Designing a minibinder for a nicotinamide-nucleotide adenylyltransferase

The target is nicotinamide-nucleotide adenylyltransferase from the TACK group.

Target sequence: MDGLLIGRFQPFHLGHLDAVLFGLSRTENLFIGIGSSNKSNERKNPFSAEERTEMIISSIESSMIDRLKIFDIPDVDNHEKWTFEIDQIVPKYDVVFSNDEFTKTLFERRKIDVIPVVLKDREKFSGTNIRNLITDDKNWQDLVPRGTRKVLDKINAIERLKNL

Starting binder: MEERVRKALRYLESRGLKAEVERDEEYVVIKRRAVRIYIRENAFVYKVLGNDLPSDGGKRREIDEILREIKEELRR

Co-folded model of the target and the binder:
Amino acid sequence: MDGLLIGRFQPFHLGHLDAVLFGLSRTENLFIGIGSSNKSNERKNPFSAEERTEMIISSIESSMIDRLKIFDIPDVDNHEKWTFEIDQIVPKYDVVFSNDEFTKTLFERRKIDVIPVVLKDREKFSGTNIRNLITDDKNWQDLVPRGTRKVLDKINAIERLKNL
Amino acid sequence: MEERVRKALRYLESRGLKAEVERDEEYVVIKRRAVRIYIRENAFVYKVLGNDLPSDGGKRREIDEILREIKEELRR
Repeated sequence: MDGLLIGRFQPFHLGHLDAVLFGLSRTENLFIGIGSSNKSNERKNPFSAEERTEMIISSIESSMIDRLKIFDIPDVDNHEKWTFEIDQIVPKYDVVFSNDEFTKTLFERRKIDVIPVVLKDREKFSGTNIRNLITDDKNWQDLVPRGTRKVLDKINAIERLKNL
Repeated sequence: MEERVRKALRYLESRGLKAEVERDEEYVVIKRRAVRIYIRENAFVYKVLGNDLPSDGGKRREIDEILREIKEELRR
């Protein structure tokens, strides 16, 4: 059984890491879709798909990482076609891991099972909250894995976010 | 890690395929068309770029075949 997990990962944070580890515990291979892969350098999408890829691969232990495959999922104009566009990119998957109600609705219309991911402290581990904390340089490091921190330091993320 | 990088490069060369190599502090990236192979210690992960995807419906099968071949070579 193979699974699909899609997120924007702006940035990749500990909530995302928990979701990835949960998906890996339920599947042979986990496909990770980087959503809005064609967007960067804007308020809601400050980091490129490549930067987000680096965050992910630097945050997963070597014993698990070769069960991952990563795919860029660009935005599409028609949301109802979104899941079919994903199928043109990603290998066959049997289940989707998501807490997003819009994502769940779209995949379930196609009779694809959606498995919710247990998230602790959803508001604390949100991309919006974490981006705000990075902008203000206030206690964001405890919310991201070390791999994400290394990438954010390398690209001077605080300065980038302040100028967006 | 270096042994896996060397194997992957020799395999690609033996097939007449050219690839770029980028090195970072934690990993090495082998770049070939829409495929990226991130090699970190004793592990690797494949990434497929969305903006380089084939334009017709048979292209996912081509990408899958390339990924399978590289994965099998790296695991030898």

All structures and outcomes here are computed, not measured in an assay.

How does changing the binder's lysine 47 to arginine alter the interaction? It is predicted to stay about the same. On the binder's fourth strand, Lys47 forms salt bridges with the target's Glu50 and Asp72, hydrogen bonds to Thr53 and packs against Ile70. Arginine keeps the charge and most of these contacts, but only rests against Glu50. The starting design remains the parent, the best so far, on which each trial builds.

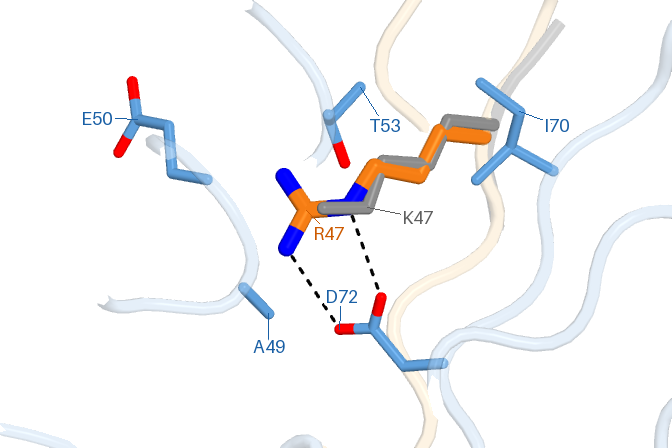
Lysine 47 to arginine near the target's Glu50, Thr53 and Asp72, with the old side chain gray, the new one orange and target residues blue. Dashes in these pictures mark polar contacts in a single prediction; some don't hold up in repeat predictions, and the text doesn't count them.

Would glutamate 41 to threonine, together with alanine 43 to valine, destabilise the complex? Yes, the prediction is a less stable complex. Glu41, in a loop, grazes the target's Ser62, while Ala43 packs against it from the fourth strand. The variant has no reliable pose. Valine may crowd Ser62, but the two effects cannot be separated.

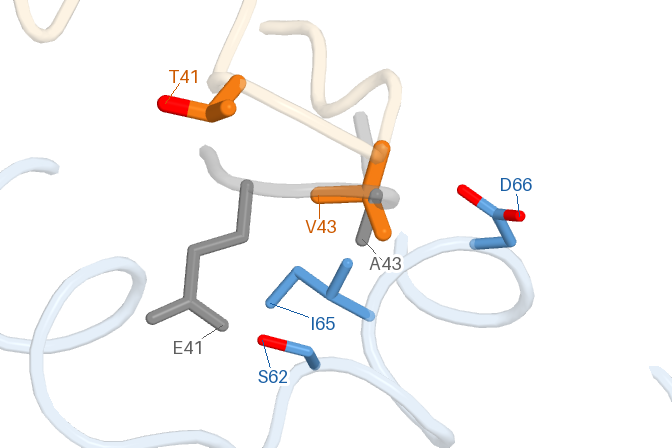
Glutamate 41 to threonine and alanine 43 to valine, near the target's Ser62, Ile65 and Asp66.

What is the effect of leucine 49 to phenylalanine with arginine 60 to glutamine? Unfavourable: modelled binding suffers. Leu49 only brushes the target's Asp72, and Arg60 reaches from the third helix to hydrogen bond with the target backbone at Asp87. The variant cannot be placed confidently, and either the added bulk or the lost reach and charge could be responsible.

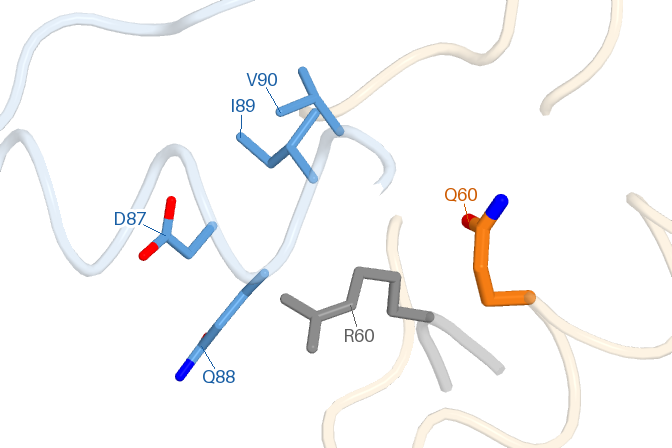
Arginine 60 to glutamine beside the target's Asp87, Gln88 and Ile89.

Does tyrosine 27 to glutamate improve, impair or maintain binding? It is predicted to impair it. This loop tyrosine lies against the target's Glu54 and hydrogen bonds to it. Glutamate removes the ring and would bring two negative charges together, which may be why no clear pose emerges.

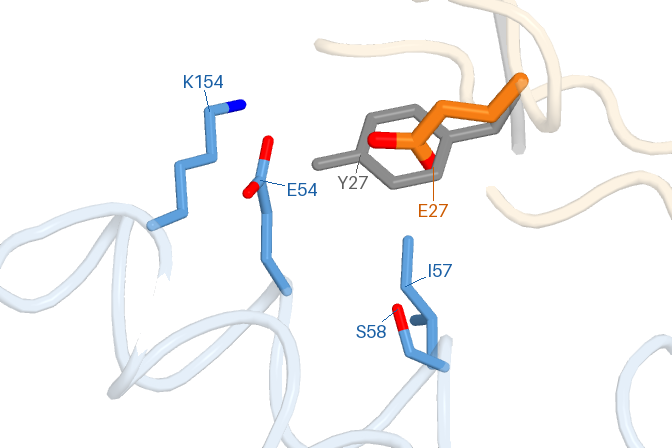
Tyrosine 27 to glutamate near the target's Glu54, Ile57 and Ser58.

If we change tyrosine 38 to phenylalanine, should the binder improve? No, expect a decline. From the third strand, Tyr38 packs on the target's Thr53 and Ile57 and hydrogen bonds to Glu50. Phenylalanine lacks only the hydroxyl, yet its docking is uncertain, suggesting that this polar tip matters in the starting design.

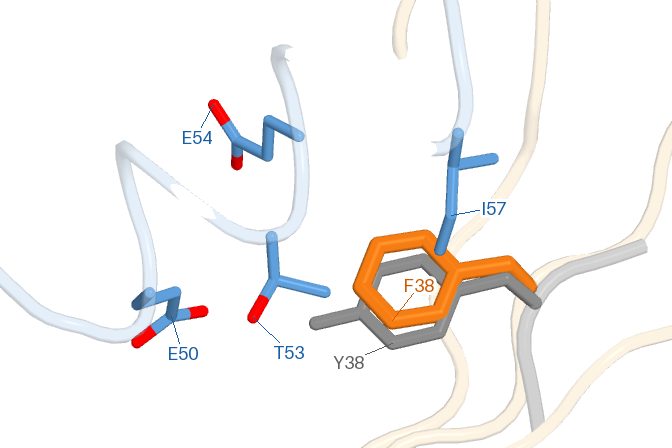
Tyrosine 38 to phenylalanine beside the target's Glu50, Thr53 and Ile57.

Does lysine 47 to glutamate send predicted binding up, down or nowhere? Down. Both salt bridges depend on a positive charge between the target's Glu50 and Asp72, and the variant finds no dependable pose. Since arginine is tolerated, charge repulsion is the likely cause.

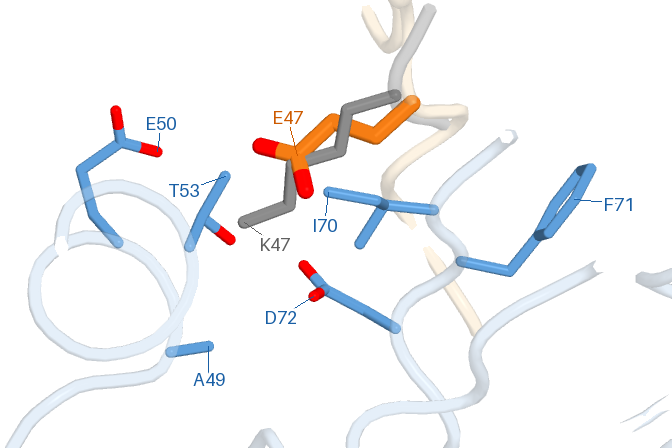
Lysine 47 to glutamate, laid onto the earlier design's pose, near the target's Glu50 and Asp72.

How do asparagine 51 to glutamate and proline 54 to leucine alter the interaction? Together they enhance it in the model. Neither original residue, both in the second helix, has a steady target contact. Now Glu51 packs on the target's Pro74, and Leu54 on Glu85, Gln88 and Ile89. The binder's Phe44 and Gly50 also gain hydrogen bonds to the target backbone at Asp66 and Asp72, respectively. The broader interface plausibly explains the gain, though neither substitution can claim it alone. Both pass into the new parent.

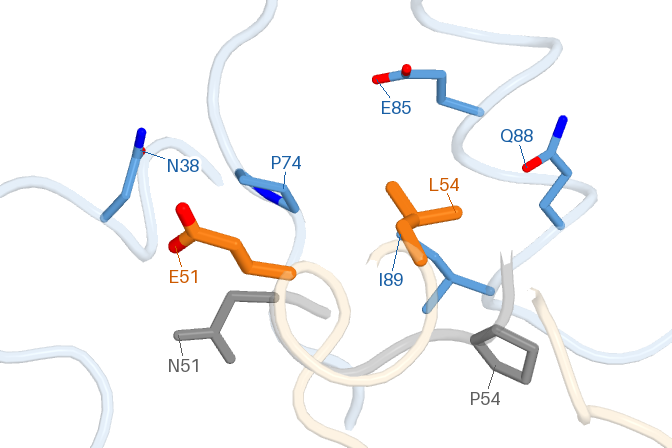
Asparagine 51 to glutamate and proline 54 to leucine near the target's Pro74, Gln88 and Ile89, with the old binder laid onto the new pose.

Would valine 48 to alanine destabilise the complex? Yes, it is predicted to. Val48 pairs its backbone with the target's Ile70 and Asp72 and packs against Phe71. Alanine retains all of these contacts, so they do not explain the decline, but its smaller side chain presumably covers less of the aromatic ring.

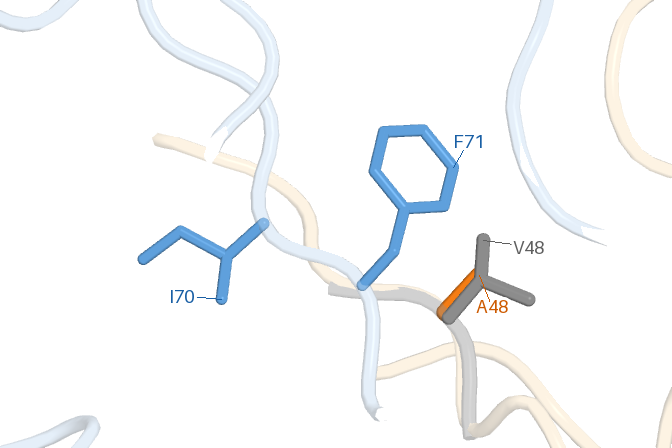
Valine 48 to alanine beside the target's Ile70 and Phe71.

What is the effect of lysine 47 to tyrosine with leucine 53 to serine? Very unfavourable: predicted binding suffers badly. Tyrosine cannot reproduce the lysine's salt bridge to the target's Asp72, and serine removes the greasy side chain that the second helix sets against the target's Ile89. No trustworthy pose remains, and either loss could account for it.

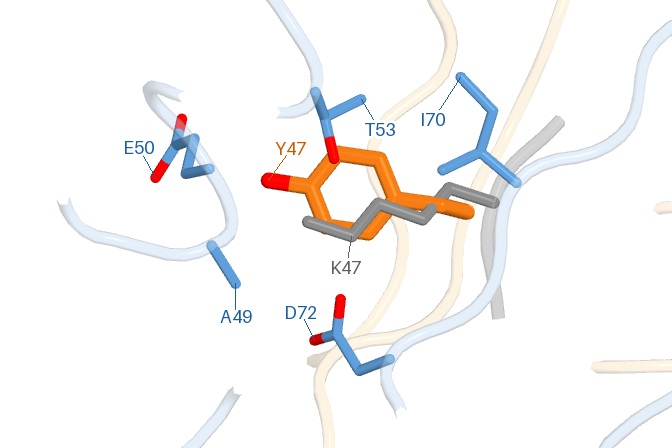
Lysine 47 to tyrosine near the target's Thr53, Ile70 and Asp72.

Does tyrosine 27 to histidine, combined with glycine 50 to lysine, improve, impair or maintain binding? It impairs modelled binding severely. In the parent, Tyr27 rests on the target's Glu54, and Gly50 makes a backbone hydrogen bond with Asp72. The variant has no settled pose. A long side chain may not fit where glycine approaches so closely, although histidine could also contribute.

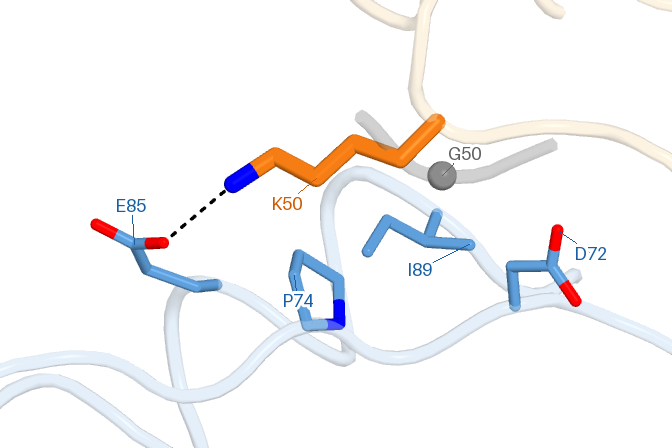
Glycine 50 to lysine near the target's Asp72, Pro74 and Ile89.

If we change leucine 54 to asparagine, should the binder improve? No, a decline is expected. Leu54 packs on the target's Glu85, Gln88 and Ile89, whereas the asparagine variant cannot be docked with confidence. The two side chains are similar in size, so the leucine's nonpolar surface probably matters.

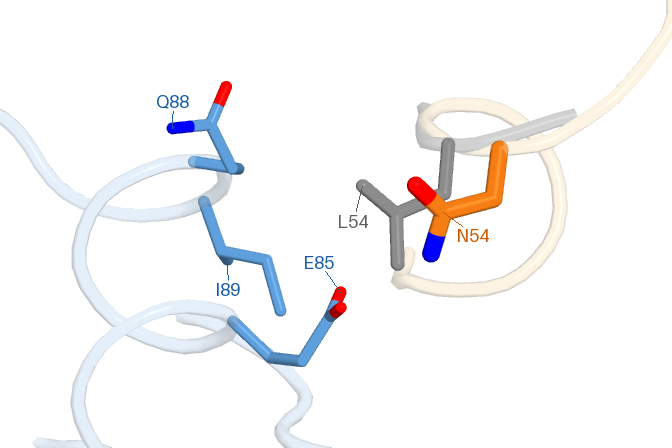
Leucine 54 to asparagine beside the target's Glu85, Gln88 and Ile89.

Which way does leucine 53 to lysine move predicted binding? Sharply down. Leu53 packs against the target's Ile89, and with lysine there is no convincing pose. Burying a charge against isoleucine is probably costly. The earlier serine variant also fits a need for a hydrophobic residue, but this trial isolates the position.

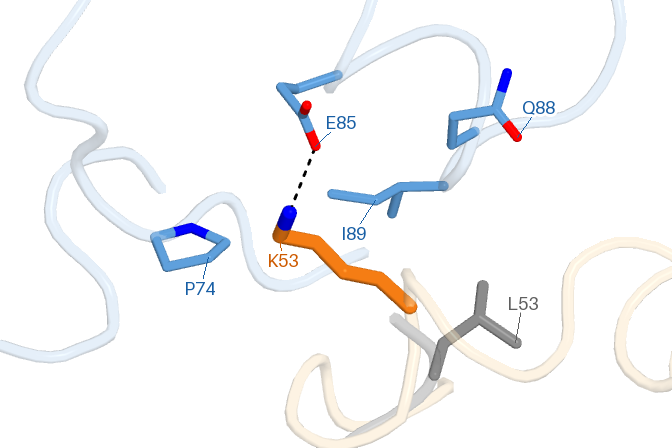
Leucine 53 to lysine near the target's Pro74, Gln88 and Ile89.

How does serine 55 to asparagine alter the interaction? The computed interaction is enhanced. Neither residue at this spot in the second helix touches the target steadily, so contacts offer no explanation. An effect on the binder's local shape is possible. Asn55 joins the parent.

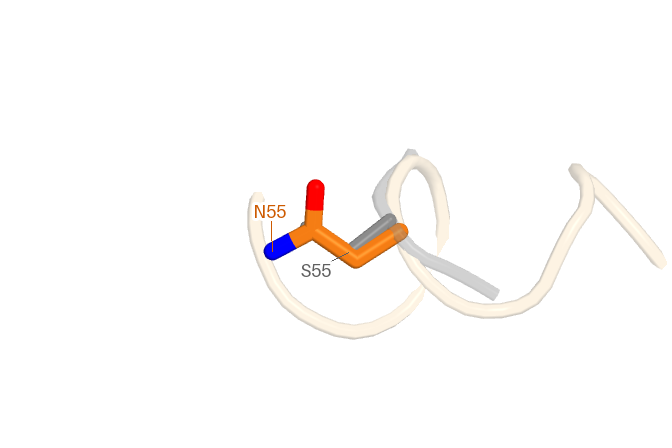
Serine 55 to asparagine, with no target residue close enough to draw.

Would glutamate 51 to tyrosine destabilise the complex? Yes, and the predicted loss is large. Glu51 packs on the target's Pro74, while tyrosine only skims Pro74 and Asp72. The rigid ring may fit this spot less well than a flexible chain. A salt bridge appears between the binder's Arg75 and the target's Asp66 but does not compensate.

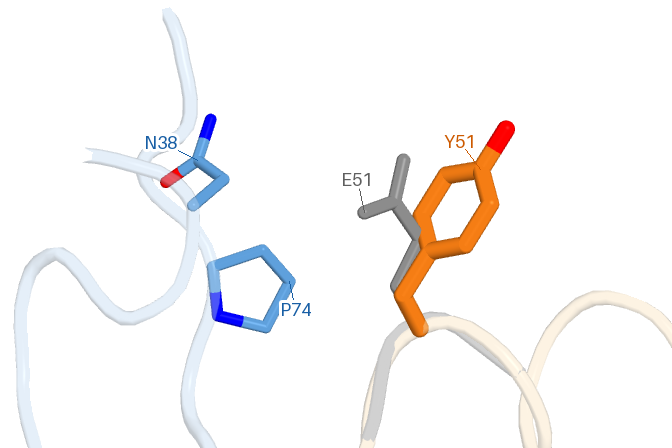
Glutamate 51 to tyrosine near the target's Asn38 and Pro74.

What is the effect of valine 48 to alanine now that the parent carries Asn55? Strongly unfavourable for predicted binding. Alanine again keeps the backbone pairing and the contact with the target's Phe71. This time, however, the binder's Lys47 stops packing on Asp72 and Glu51 leaves Pro74, while Arg60 gains hydrogen bonds to the target backbone. Valine's bulk may help seat its neighbours.

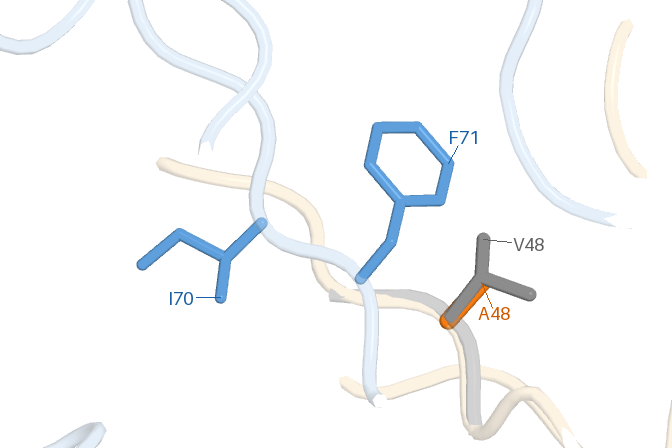
Valine 48 to alanine with the target's Ile70 and Phe71.

Does tyrosine 46 to phenylalanine improve, impair or maintain binding? The prediction is an improvement. On the fourth strand, Tyr46 packs on the target's Lys69 and Phe71 and pairs its backbone with Ile70. Phenylalanine keeps the Lys69 and Ile70 contacts but drops the one with Phe71, so no new contact explains the gain. The hydroxyl has no hydrogen bond to the target, and removing it may ease burial of the ring. Phe46 is carried forward.

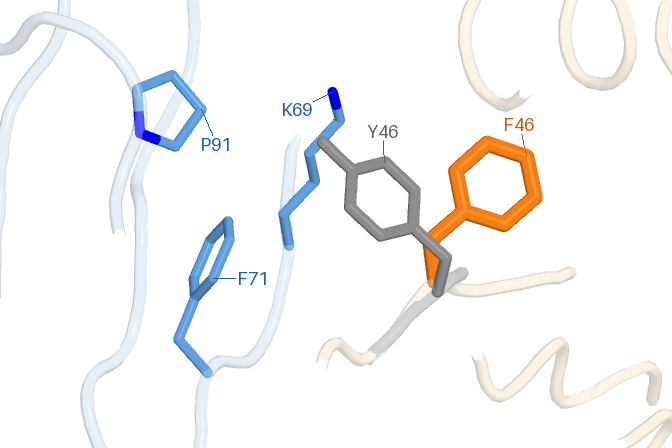
Tyrosine 46 to phenylalanine near the target's Lys69, Phe71 and Pro91.

If we change arginine 75 to lysine, should the binder improve? No, expect no meaningful change. In this parent, Arg75 on the third helix has no lasting target contact. Lysine forms a salt bridge with the target's Asp66, but such a pair at the edge of an interface may be worth little. The parent keeps arginine.

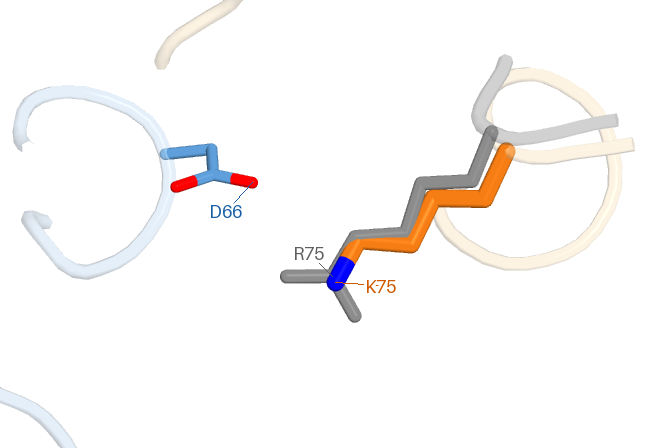
Arginine 75 to lysine beside the target's Asp66.

The best design overall carries Phe46, Glu51, Leu54 and Asn55, and is predicted to bind far better than the start, with a confidently modelled interface.

Final binder: MEERVRKALRYLESRGLKAEVERDEEYVVIKRRAVRIYIRENAFVFKVLGEDLLNDGGKRREIDEILREIKEELRR

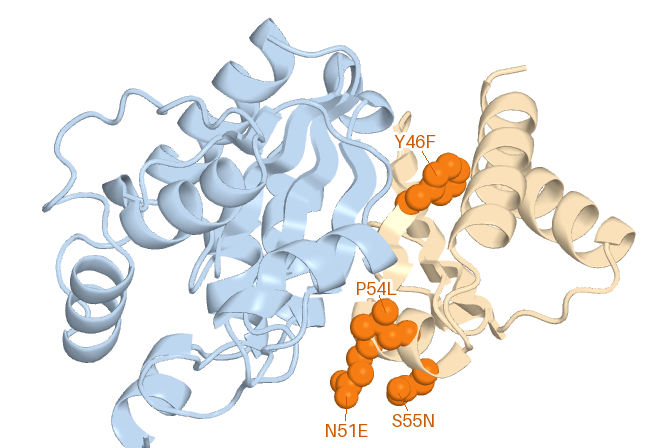
The final complex, with the target pale blue, the binder pale orange and side chains that differ from the start as orange spheres.

Against this target, the predictions favour a binder strand that pairs with the backbone at the target's Ile70 and Asp72. Along it, the binder's Val45 packs among the target's Ile57, Ile65, Leu68 and Ile70. Position 46 prefers phenylalanine to tyrosine, position 47 wants lysine or arginine facing the target's Asp72, and position 48 needs more bulk than alanine against Phe71.

Beyond the strand, they favour leucines at binder positions 53 and 54 to cover the target's Ile89, and glutamate over tyrosine at 51 beside Pro74. Asparagine is preferred to serine at 55 for unclear reasons, and Gly50 is sensible to keep, though never changed alone. Against the target's helix, the binder's Tyr27 and Tyr38 are worth retaining, even though Tyr38 no longer hydrogen bonds to Glu50 in the final model. The main things to avoid are negative charges at binder positions 27 and 47, which face acidic target residues, and polar or charged side chains in place of the two leucines.